Redesigning a minibinder against an HPF/RaiA family protein

The target is an HPF/RaiA family ribosome-associated protein from an Omnitrophica bacterium, and the binder is a helical minibinder of 90 residues. All structures and binding effects described here come from evaluating computer-built models of the interface, and none is measured.

Target sequence: MLNPLEVTFHDIHNHPKINEIIREKFEKVQTIAPDVTKVHVVIEKLSKHHQKANTACVRIDIKVPHLDDIFISEKCSEEEADLCKNVIKAFKRGKQLLREEIRRRRHRSRVPTSPEALLPDEKPEDTLVE

Starting design: SEEVKREFEELLNSLNSNLREELEDFVDDFMRYTAPLKEKKLNPTRRQFRRVYRYAVMELLPDYSPENQKVVLENYELVFDYLFSKFKSQ

Co-folded model of the target and the binder:
Amino acid sequence: MLNPLEVTFHDIHNHPKINEIIREKFEKVQTIAPDVTKVHVVIEKLSKHHQKANTACVRIDIKVPHLDDIFISEKCSEEEADLCKNVIKAFKRGKQLLREEIRRRRHRSRVPTSPEALLPDEKPEDTLVE
Amino acid sequence: SEEVKREFEELLNSLNSNLREELEDFVDDFMRYTAPLKEKKLNPTRRQFRRVYRYAVMELLPDYSPENQKVVLENYELVFDYLFSKFKSQ
Repeated sequence: MLNPLEVTFHDIHNHPKINEIIREKFEKVQTIAPDVTKVHVVIEKLSKHHQKANTACVRIDIKVPHLDDIFISEKCSEEEADLCKNVIKAFKRGKQLLREEIRRRRHRSRVPTSPEALLPDEKPEDTLVE
Repeated sequence: SEEVKREFEELLNSLNSNLREELEDFVDDFMRYTAPLKEKKLNPTRRQFRRVYRYAVMELLPDYSPENQKVVLENYELVFDYLFSKFKSQ
């Protein structure tokens, strides 16, 4: 019943376009993981205490039952276009990590093993005649 | 190579936005799946890369929509050629 999507803006203008993008990308996350319980998007201005003025951060926290929590953080500027770009980038990374974790849960394996294709060699060096 | 890129772009443009995004996600996932080859400076032949591609399709594609799976499988060779070209250009 509860909506898993939560969006928070800290000291940064809440642009309607960014919210549209977030909702669109959240729907993709929900399609990948229908059992998602939380997608928390935080867009915040970073303190002048430690960096240049006009620096911002896009953070995404994704919680799905039986998966390790997925956390993404992207630094950017306060400009709307750059915020939009980095929201898209963060969700792209989040979807990739989410698919990896779902695959692990489904197979009950910690790591999908790269095939022996990393060292593929079809030809034996040694062909003894006798 | 330029012809393969053009044909792949035509495939992307034929898809609705959801399928286009999924196919692009698959390409990115594949590039990450094969990243260890680049890190170890391995230069697979086309035949070796085709075997890598077969395993990657088996491991990655089930996590995509049935419609996206159909797109990749129906365009199996074009997708391979694009991925191989992209791998080599990196």

The starting design meets the target mainly with its second and third helices. On helix 2, binder N18 hydrogen-bonds to target K28, while the acidic E21, D25 and D28 form salt bridges with a basic patch made of target K25, K92, K95 and R99. Binder L60 and D63 on helix 3, and Y64 in the following loop, gather around target R99, R103 and R106. Binder Y33, L42, R47 and R51 reach the target's proline-rich tail, between P115 and E122. Each variant below is made from the best design so far and compared with it.

1. The first variant is M58R/Y64F, and predicted binding is much stronger. Binder position 58, on helix 3, has no lasting contact with the target as either methionine or arginine. In the nearby loop, F64 rests against target R99 as the tyrosine did, just without the hydroxyl. The new contacts appear on helix 2: binder D29 forms a salt bridge with target R99, R32 leans on target E100, and the backbone of D28 hydrogen-bonds to target Q96. The binder may be settling a little differently, but the contacts do not show which replacement is responsible. Both are carried forward.

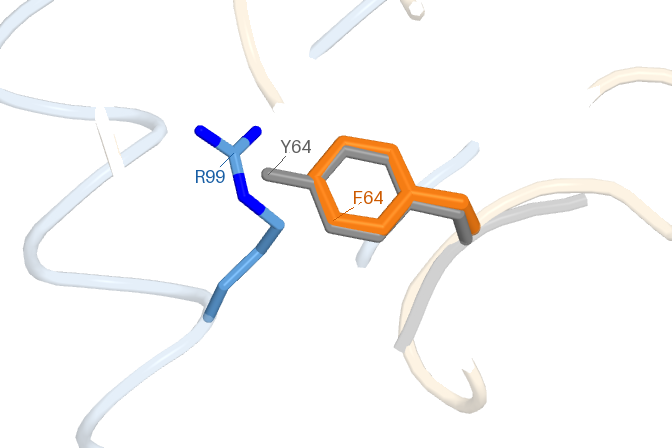
Binder Y64F beside target R99, with the old side chain in gray, the new one in orange and the target in blue. Each close-up shows one of several predicted models, with close polar atoms joined by dashes; the text follows the consensus of the predictions, so the two can differ.

2. With E21S, on helix 2, predicted binding becomes much weaker. The binder's glutamate forms salt bridges with target K25 and K95 and lies along target K28, whereas serine only grazes K95. Binder D28 and D63 also lose their packing against target K92 and R99, respectively. A cluster of lysines probably calls for both the negative charge and the reach of glutamate, and serine has neither. E21 stays.

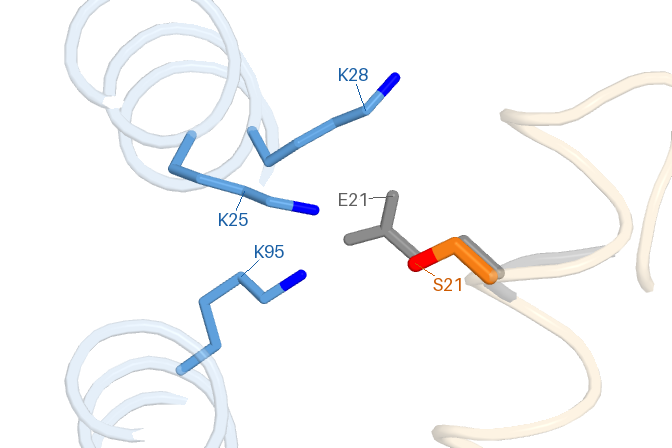
Binder E21S with target K25, K28 and K95.

3. D29E/Y33W/L60F/P62I gives stronger predicted binding. On helix 2, binder E29 keeps the salt bridge to target R99 and, being a carbon longer, also lies against target Q96. W33 gives up the tyrosine's hydrogen bond to target E116, but its broader ring covers target L118 as well as P115, a good match for this nonpolar part of the tail. On helix 3, F60 sits against target R103 as leucine did, and position 62 still only skims target R106.

Elsewhere, binder L37 and K40 come to rest on target E116, R32 shifts from target E100 to R93, and D28 loses its backbone hydrogen bond. The added packing plausibly helps, though the gain cannot be assigned to any one replacement. This is now the best design so far.

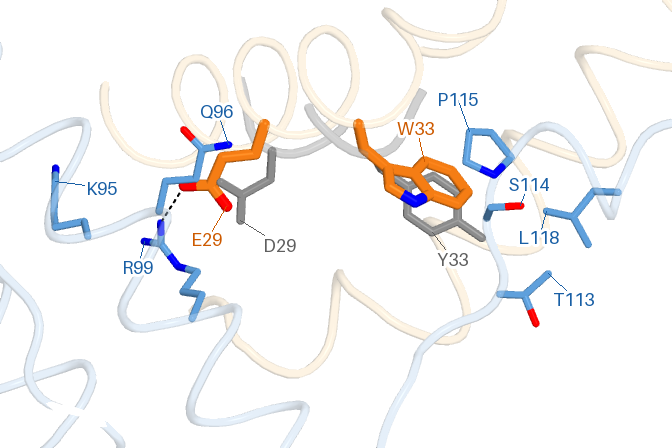
Binder D29E and Y33W near target Q96, R99, P115 and L118.

4. Reversing a charge on helix 3 with E59R makes predicted binding weaker. The binder's glutamate hydrogen-bonds to target H107. Arginine instead reaches target P112 and hydrogen-bonds to the backbone of target R110, but this puts its positive charge close to target R103 and R110. Repulsion from those arginines seems to outweigh the new contacts, and the replacement is dropped.

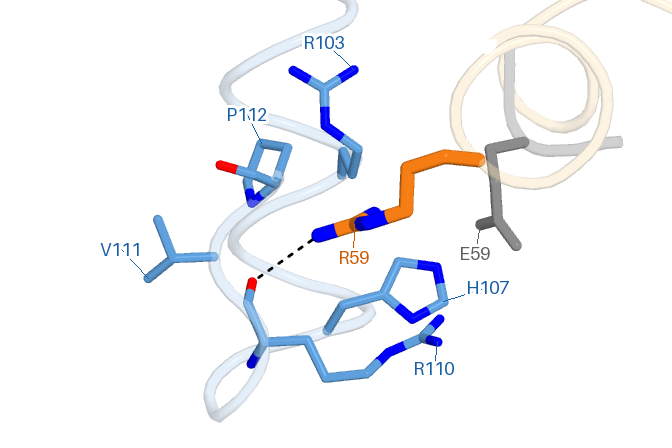
Binder E59R among target R103, H107, R110 and P112.

5. R32E, on helix 2, leaves predicted binding about the same. The binder's arginine lies against target R93 and Q96 and hydrogen-bonds to Q96, despite sharing a positive charge with R93. Glutamate keeps the hydrogen bond and turns that mismatch into a salt bridge, but loses the packing. The two effects may cancel, a reminder that a new salt bridge is not automatically a gain. The design keeps R32.

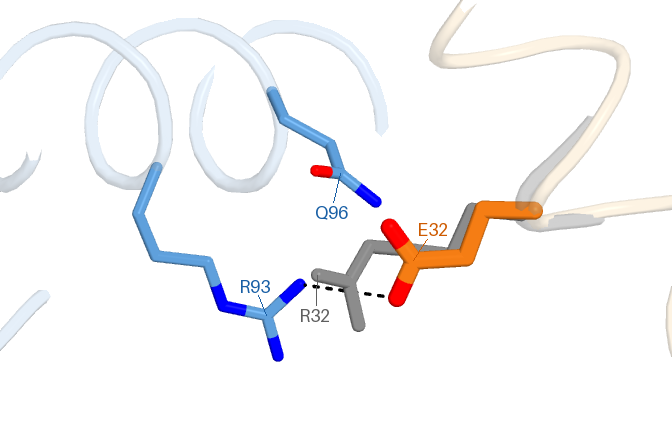
Binder R32E next to target R93 and Q96.

6. For T34M/D63F, predicted binding is much weaker. On helix 2, M34 makes fuller contact with target P115 than threonine did. On helix 3, F63 keeps the backbone hydrogen bond to target R99 and spreads across target R99, I102, R103 and R106, but it cannot form the aspartate's salt bridges with R103 and R106. Binder L42 also slips off target L119. Losing the acid among these arginines is the likeliest cost, although T34M is not tested separately. Neither replacement is kept.

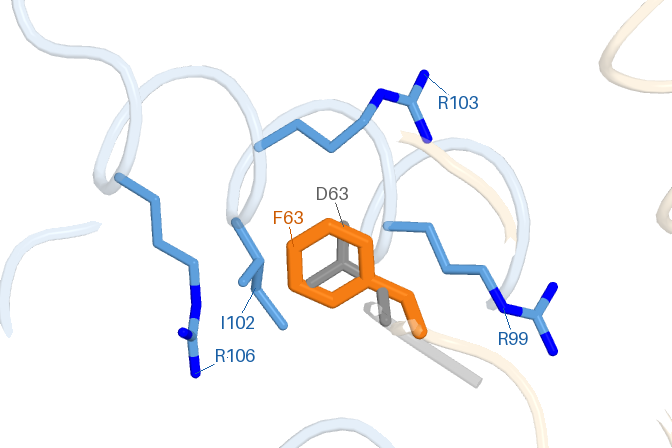
Binder D63F with target R99, I102, R103 and R106.

7. Next comes E21P/D28N/R32F/L42Y, whose predicted binding is far weaker. Binder P21 has no persistent hold on the target, so the glutamate's salt bridges to target K25, K28 and K95 disappear. Proline also tends to distort a helix. N28 still touches target K92 but has no charge to pair with it, and F32 lies against target R93 and Q96 without the arginine's hydrogen bond. In the loop after helix 2, Y42 stays on target E116 but trades L119 for E122. Given the result for E21S, the loss of E21 could account for much of the drop, so little can be concluded about the other replacements. The whole set is discarded.

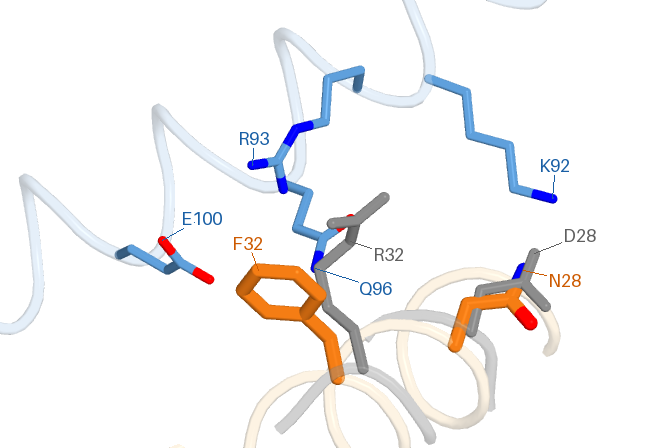
Binder R32F and D28N near target K92, R93, Q96 and E100.

8. E29L/Y55F weakens predicted binding sharply. Leucine at binder position 29 finds no stable partner, where glutamate lay against target Q96 and paired with R99. On helix 3, F55 rests on target T113 and L118 just as tyrosine did. Binder D63 also loses its packing and backbone hydrogen bond with target R99. The contacts point toward E29L, which offers a nonpolar side chain to a polar, charged site, but the missing hydroxyl at position 55 may matter too. E29 and Y55 remain.

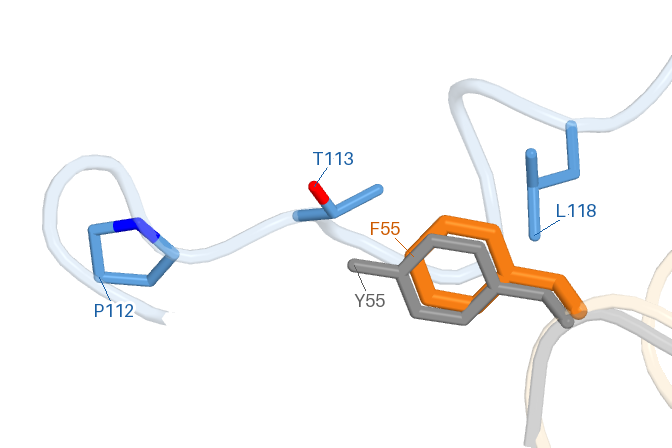
Binder Y55F beside target P112, T113 and L118.

9. The pair E21Q/E24G, both on the binder's helix 2, gives much weaker predicted binding. Glutamine is nearly the same shape as glutamate, yet Q21 only brushes target K25, K28 and K95 and forms no salt bridges. Binder E24 had just a glancing contact with target K92, and glycine has none. Together with the serine and proline variants, this suggests that length is not enough at position 21 and that the charge matters. Glycine may add to the loss by making the helix less stable. Both glutamates stay.

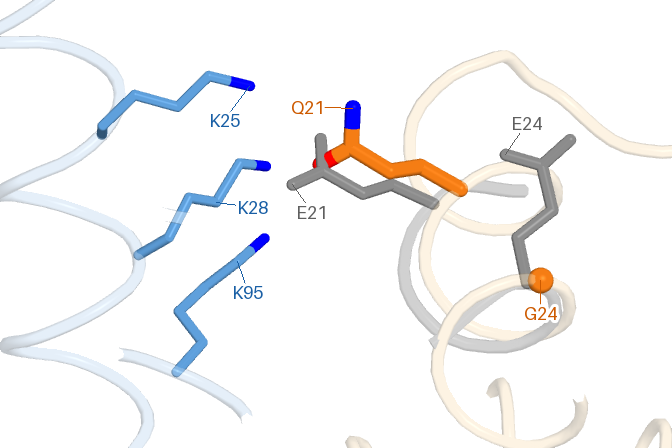
Binder E21Q and E24G with target K25, K28 and K95.

10. With D63S/F64I, predicted binding is much weaker. Before the change, binder D63 forms salt bridges with target R103 and R106, and both D63 and F64 lie against target R99. Afterward the complex cannot be modelled reliably, so there are no new contacts to interpret. The result is consistent with a need for acid at the end of helix 3, though removing the neighboring aromatic ring could also contribute. The variant is set aside.

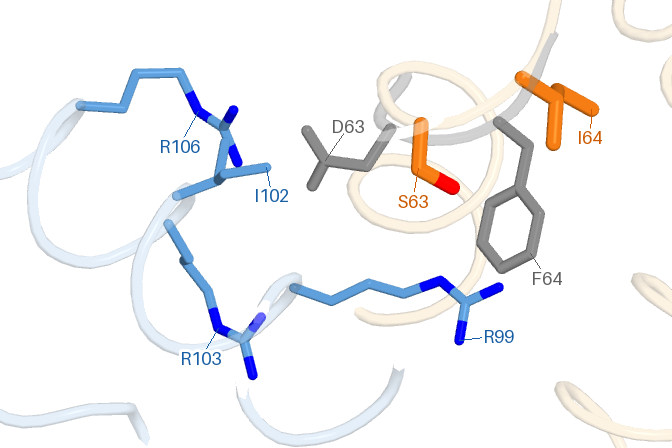
Binder D63S and F64I near target R99, I102, R103 and R106.

11. The single replacement D28F, on helix 2, makes predicted binding stronger. The binder's aspartate touches target K92 and forms a salt bridge with it. Phenylalanine gives up that bridge and lies across target K92, R93 and Q96. Lysine, arginine and glutamine all have carbon stems beneath their polar tips, and together these can probably make a platform for a flat ring. The gain comes even though binder R32 loses its packing against target Q96 and E59 loses its hydrogen bond to target H107. F28 joins the best design so far.

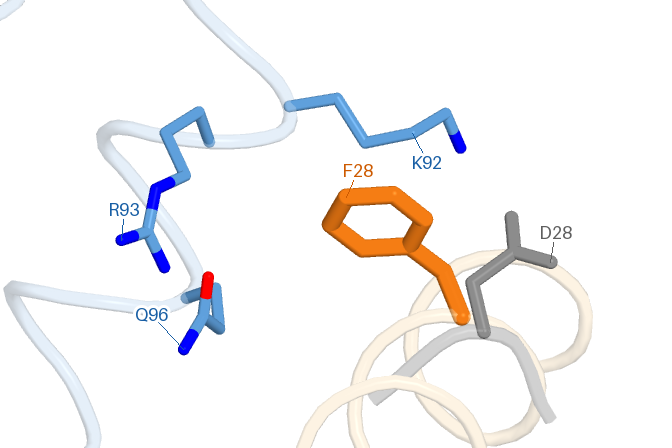
Binder D28F with target K92, R93 and Q96.

12. Predicted binding is much weaker with E29N. Asparagine at this helix 2 position still touches target Q96, but it is shorter and neutral, and the salt bridge to target R99 is gone. Binder D25 switches from target K92 to R99, while E21 loses its bridge to target K28 and F28 comes away from target Q96. Because this replacement is made alone, it supports the suspicion raised by E29L: an acid facing R99 appears to matter, perhaps partly by keeping neighboring contacts in place. E29 is retained.

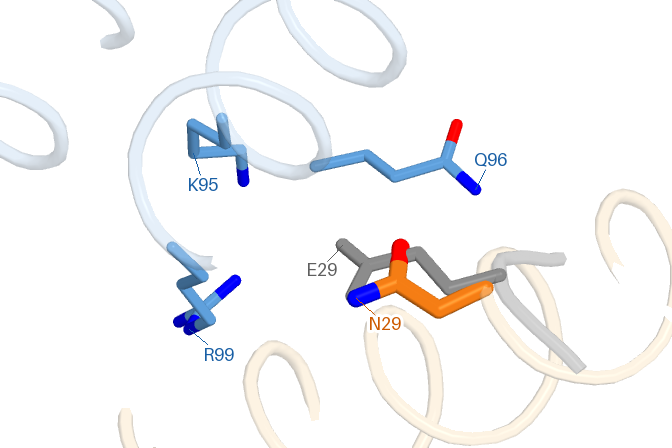
Binder E29N beside target K95, Q96 and R99.

13. R32S/F60D leads to far weaker predicted binding. On helix 2, S32 preserves the hydrogen bond to target Q96 but no longer lies against target R93. On helix 3, D60 makes only marginal contact with target R103 and H107, where phenylalanine rested on R103. An acid near an arginine might look attractive, but no salt bridge appears. Both replacements shrink a side chain, so lost packing is a reasonable explanation. Since R32E shed its packing without harm, position 60 is the likelier cause, though it is not isolated here. Neither is carried forward.

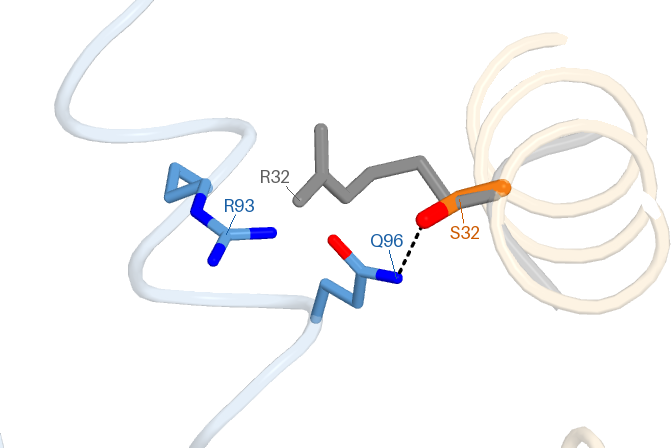
Binder R32S next to target R93 and Q96.

14. R6K, on helix 1, leaves predicted binding essentially unchanged. Neither arginine nor lysine at this binder position holds a contact with the target, and both carry the same charge. A salt bridge appears elsewhere, between binder R46 and target E130 at the very end of the tail, with no evident benefit. R6 stays.

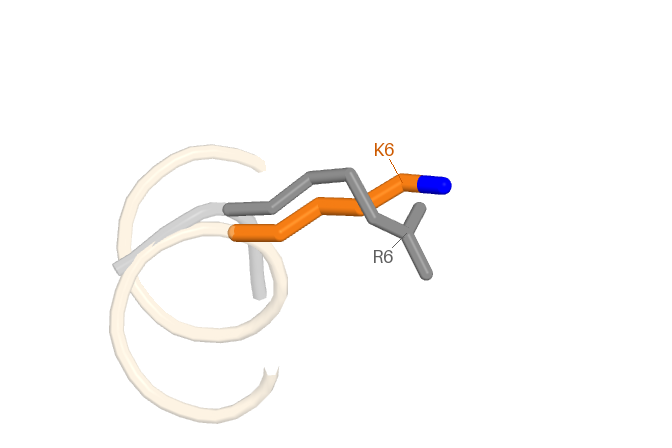
Binder R6K, with no target residue close enough to be drawn.

15. Combining E59R/F60L on helix 3 makes predicted binding much weaker. In the best design so far, binder E59 lies at the fringe of target R103, R106 and H107, and its arginine replacement only grazes R103. L60 contacts target R103 as phenylalanine did, so the contacts say little about the size of the drop. A positive charge near this basic surface is probably unwelcome again. The loss is larger than for E59R alone, which hints that the ring at position 60 helps, but the two variants start from different designs. E59 and F60 are kept.

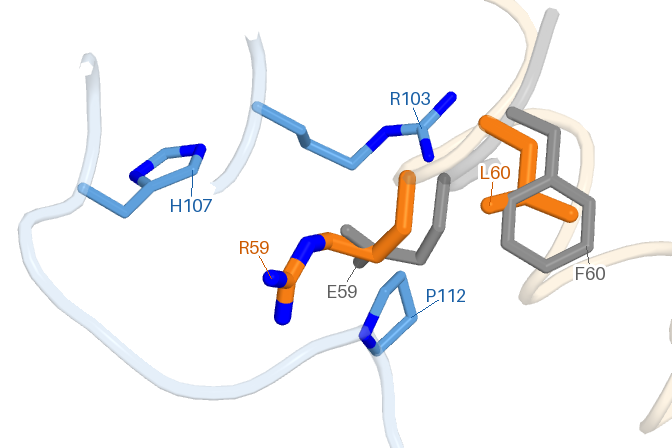
Binder E59R and F60L near target R103, H107 and P112.

16. R32Q/D63R results in much weaker predicted binding. It removes the binder arginine that touches target R93 and Q96, and puts a positive charge where binder D63 pairs with target R103 and R106. No dependable model of the complex emerges, so the new contacts are unknown. Repulsion at position 63 is the natural suspect, because every variant lacking that aspartate fares poorly, although each also carries a second replacement. This pair is dropped as well.

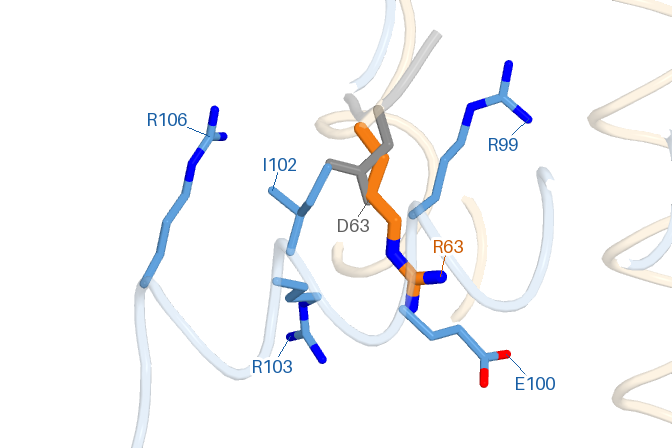
Binder D63R among target R99, E100, I102, R103 and R106.

The best design overall is variant 11, which differs from the start by D28F/D29E/Y33W/M58R/L60F/P62I/Y64F. Its interface is modelled with confidence, and its predicted binding is much stronger than that of the starting design.

Final design: SEEVKREFEELLNSLNSNLREELEDFVFEFMRWTAPLKEKKLNPTRRQFRRVYRYAVREFLIDFSPENQKVVLENYELVFDYLFSKFKSQ

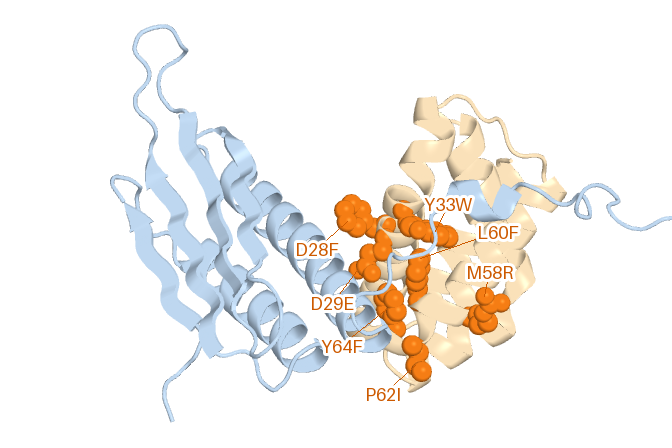
The whole final complex, with the target in pale blue, the binder in pale orange and the side chains that differ from the start as orange spheres.

Against this target, the predictions favor well-placed acids along the basic helical surface. The clearest cases are binder E21, facing target K25, K28 and K95, and binder E29, facing target R99. Binder D63, paired with target R103 and R106, also appears important, though that evidence comes from combined replacements. D25 pairs with target K92 and K95 but is never varied.

Between these charges, the predictions favor aromatic rings lying on the stems of long target side chains. Binder F28, across target K92, R93 and Q96, is the one shown to help by itself. F60 on target R103 and F64 on target R99 fit the same pattern but arrive with other replacements. The tail is met largely by bulky and nonpolar side chains, with binder W33, L37, L42, V52 and Y55 gathered around target P115, L118 and L119, while R47 and R51 pair with target D121.

There is some freedom at binder position 32, which accepts arginine or glutamate, and at position 6, which accepts arginine or lysine. The predictions argue against neutral side chains at positions 21 and 29 and against arginine at 59. More tentatively, they disfavor giving up the acid at 63 or shrinking the ring at 60.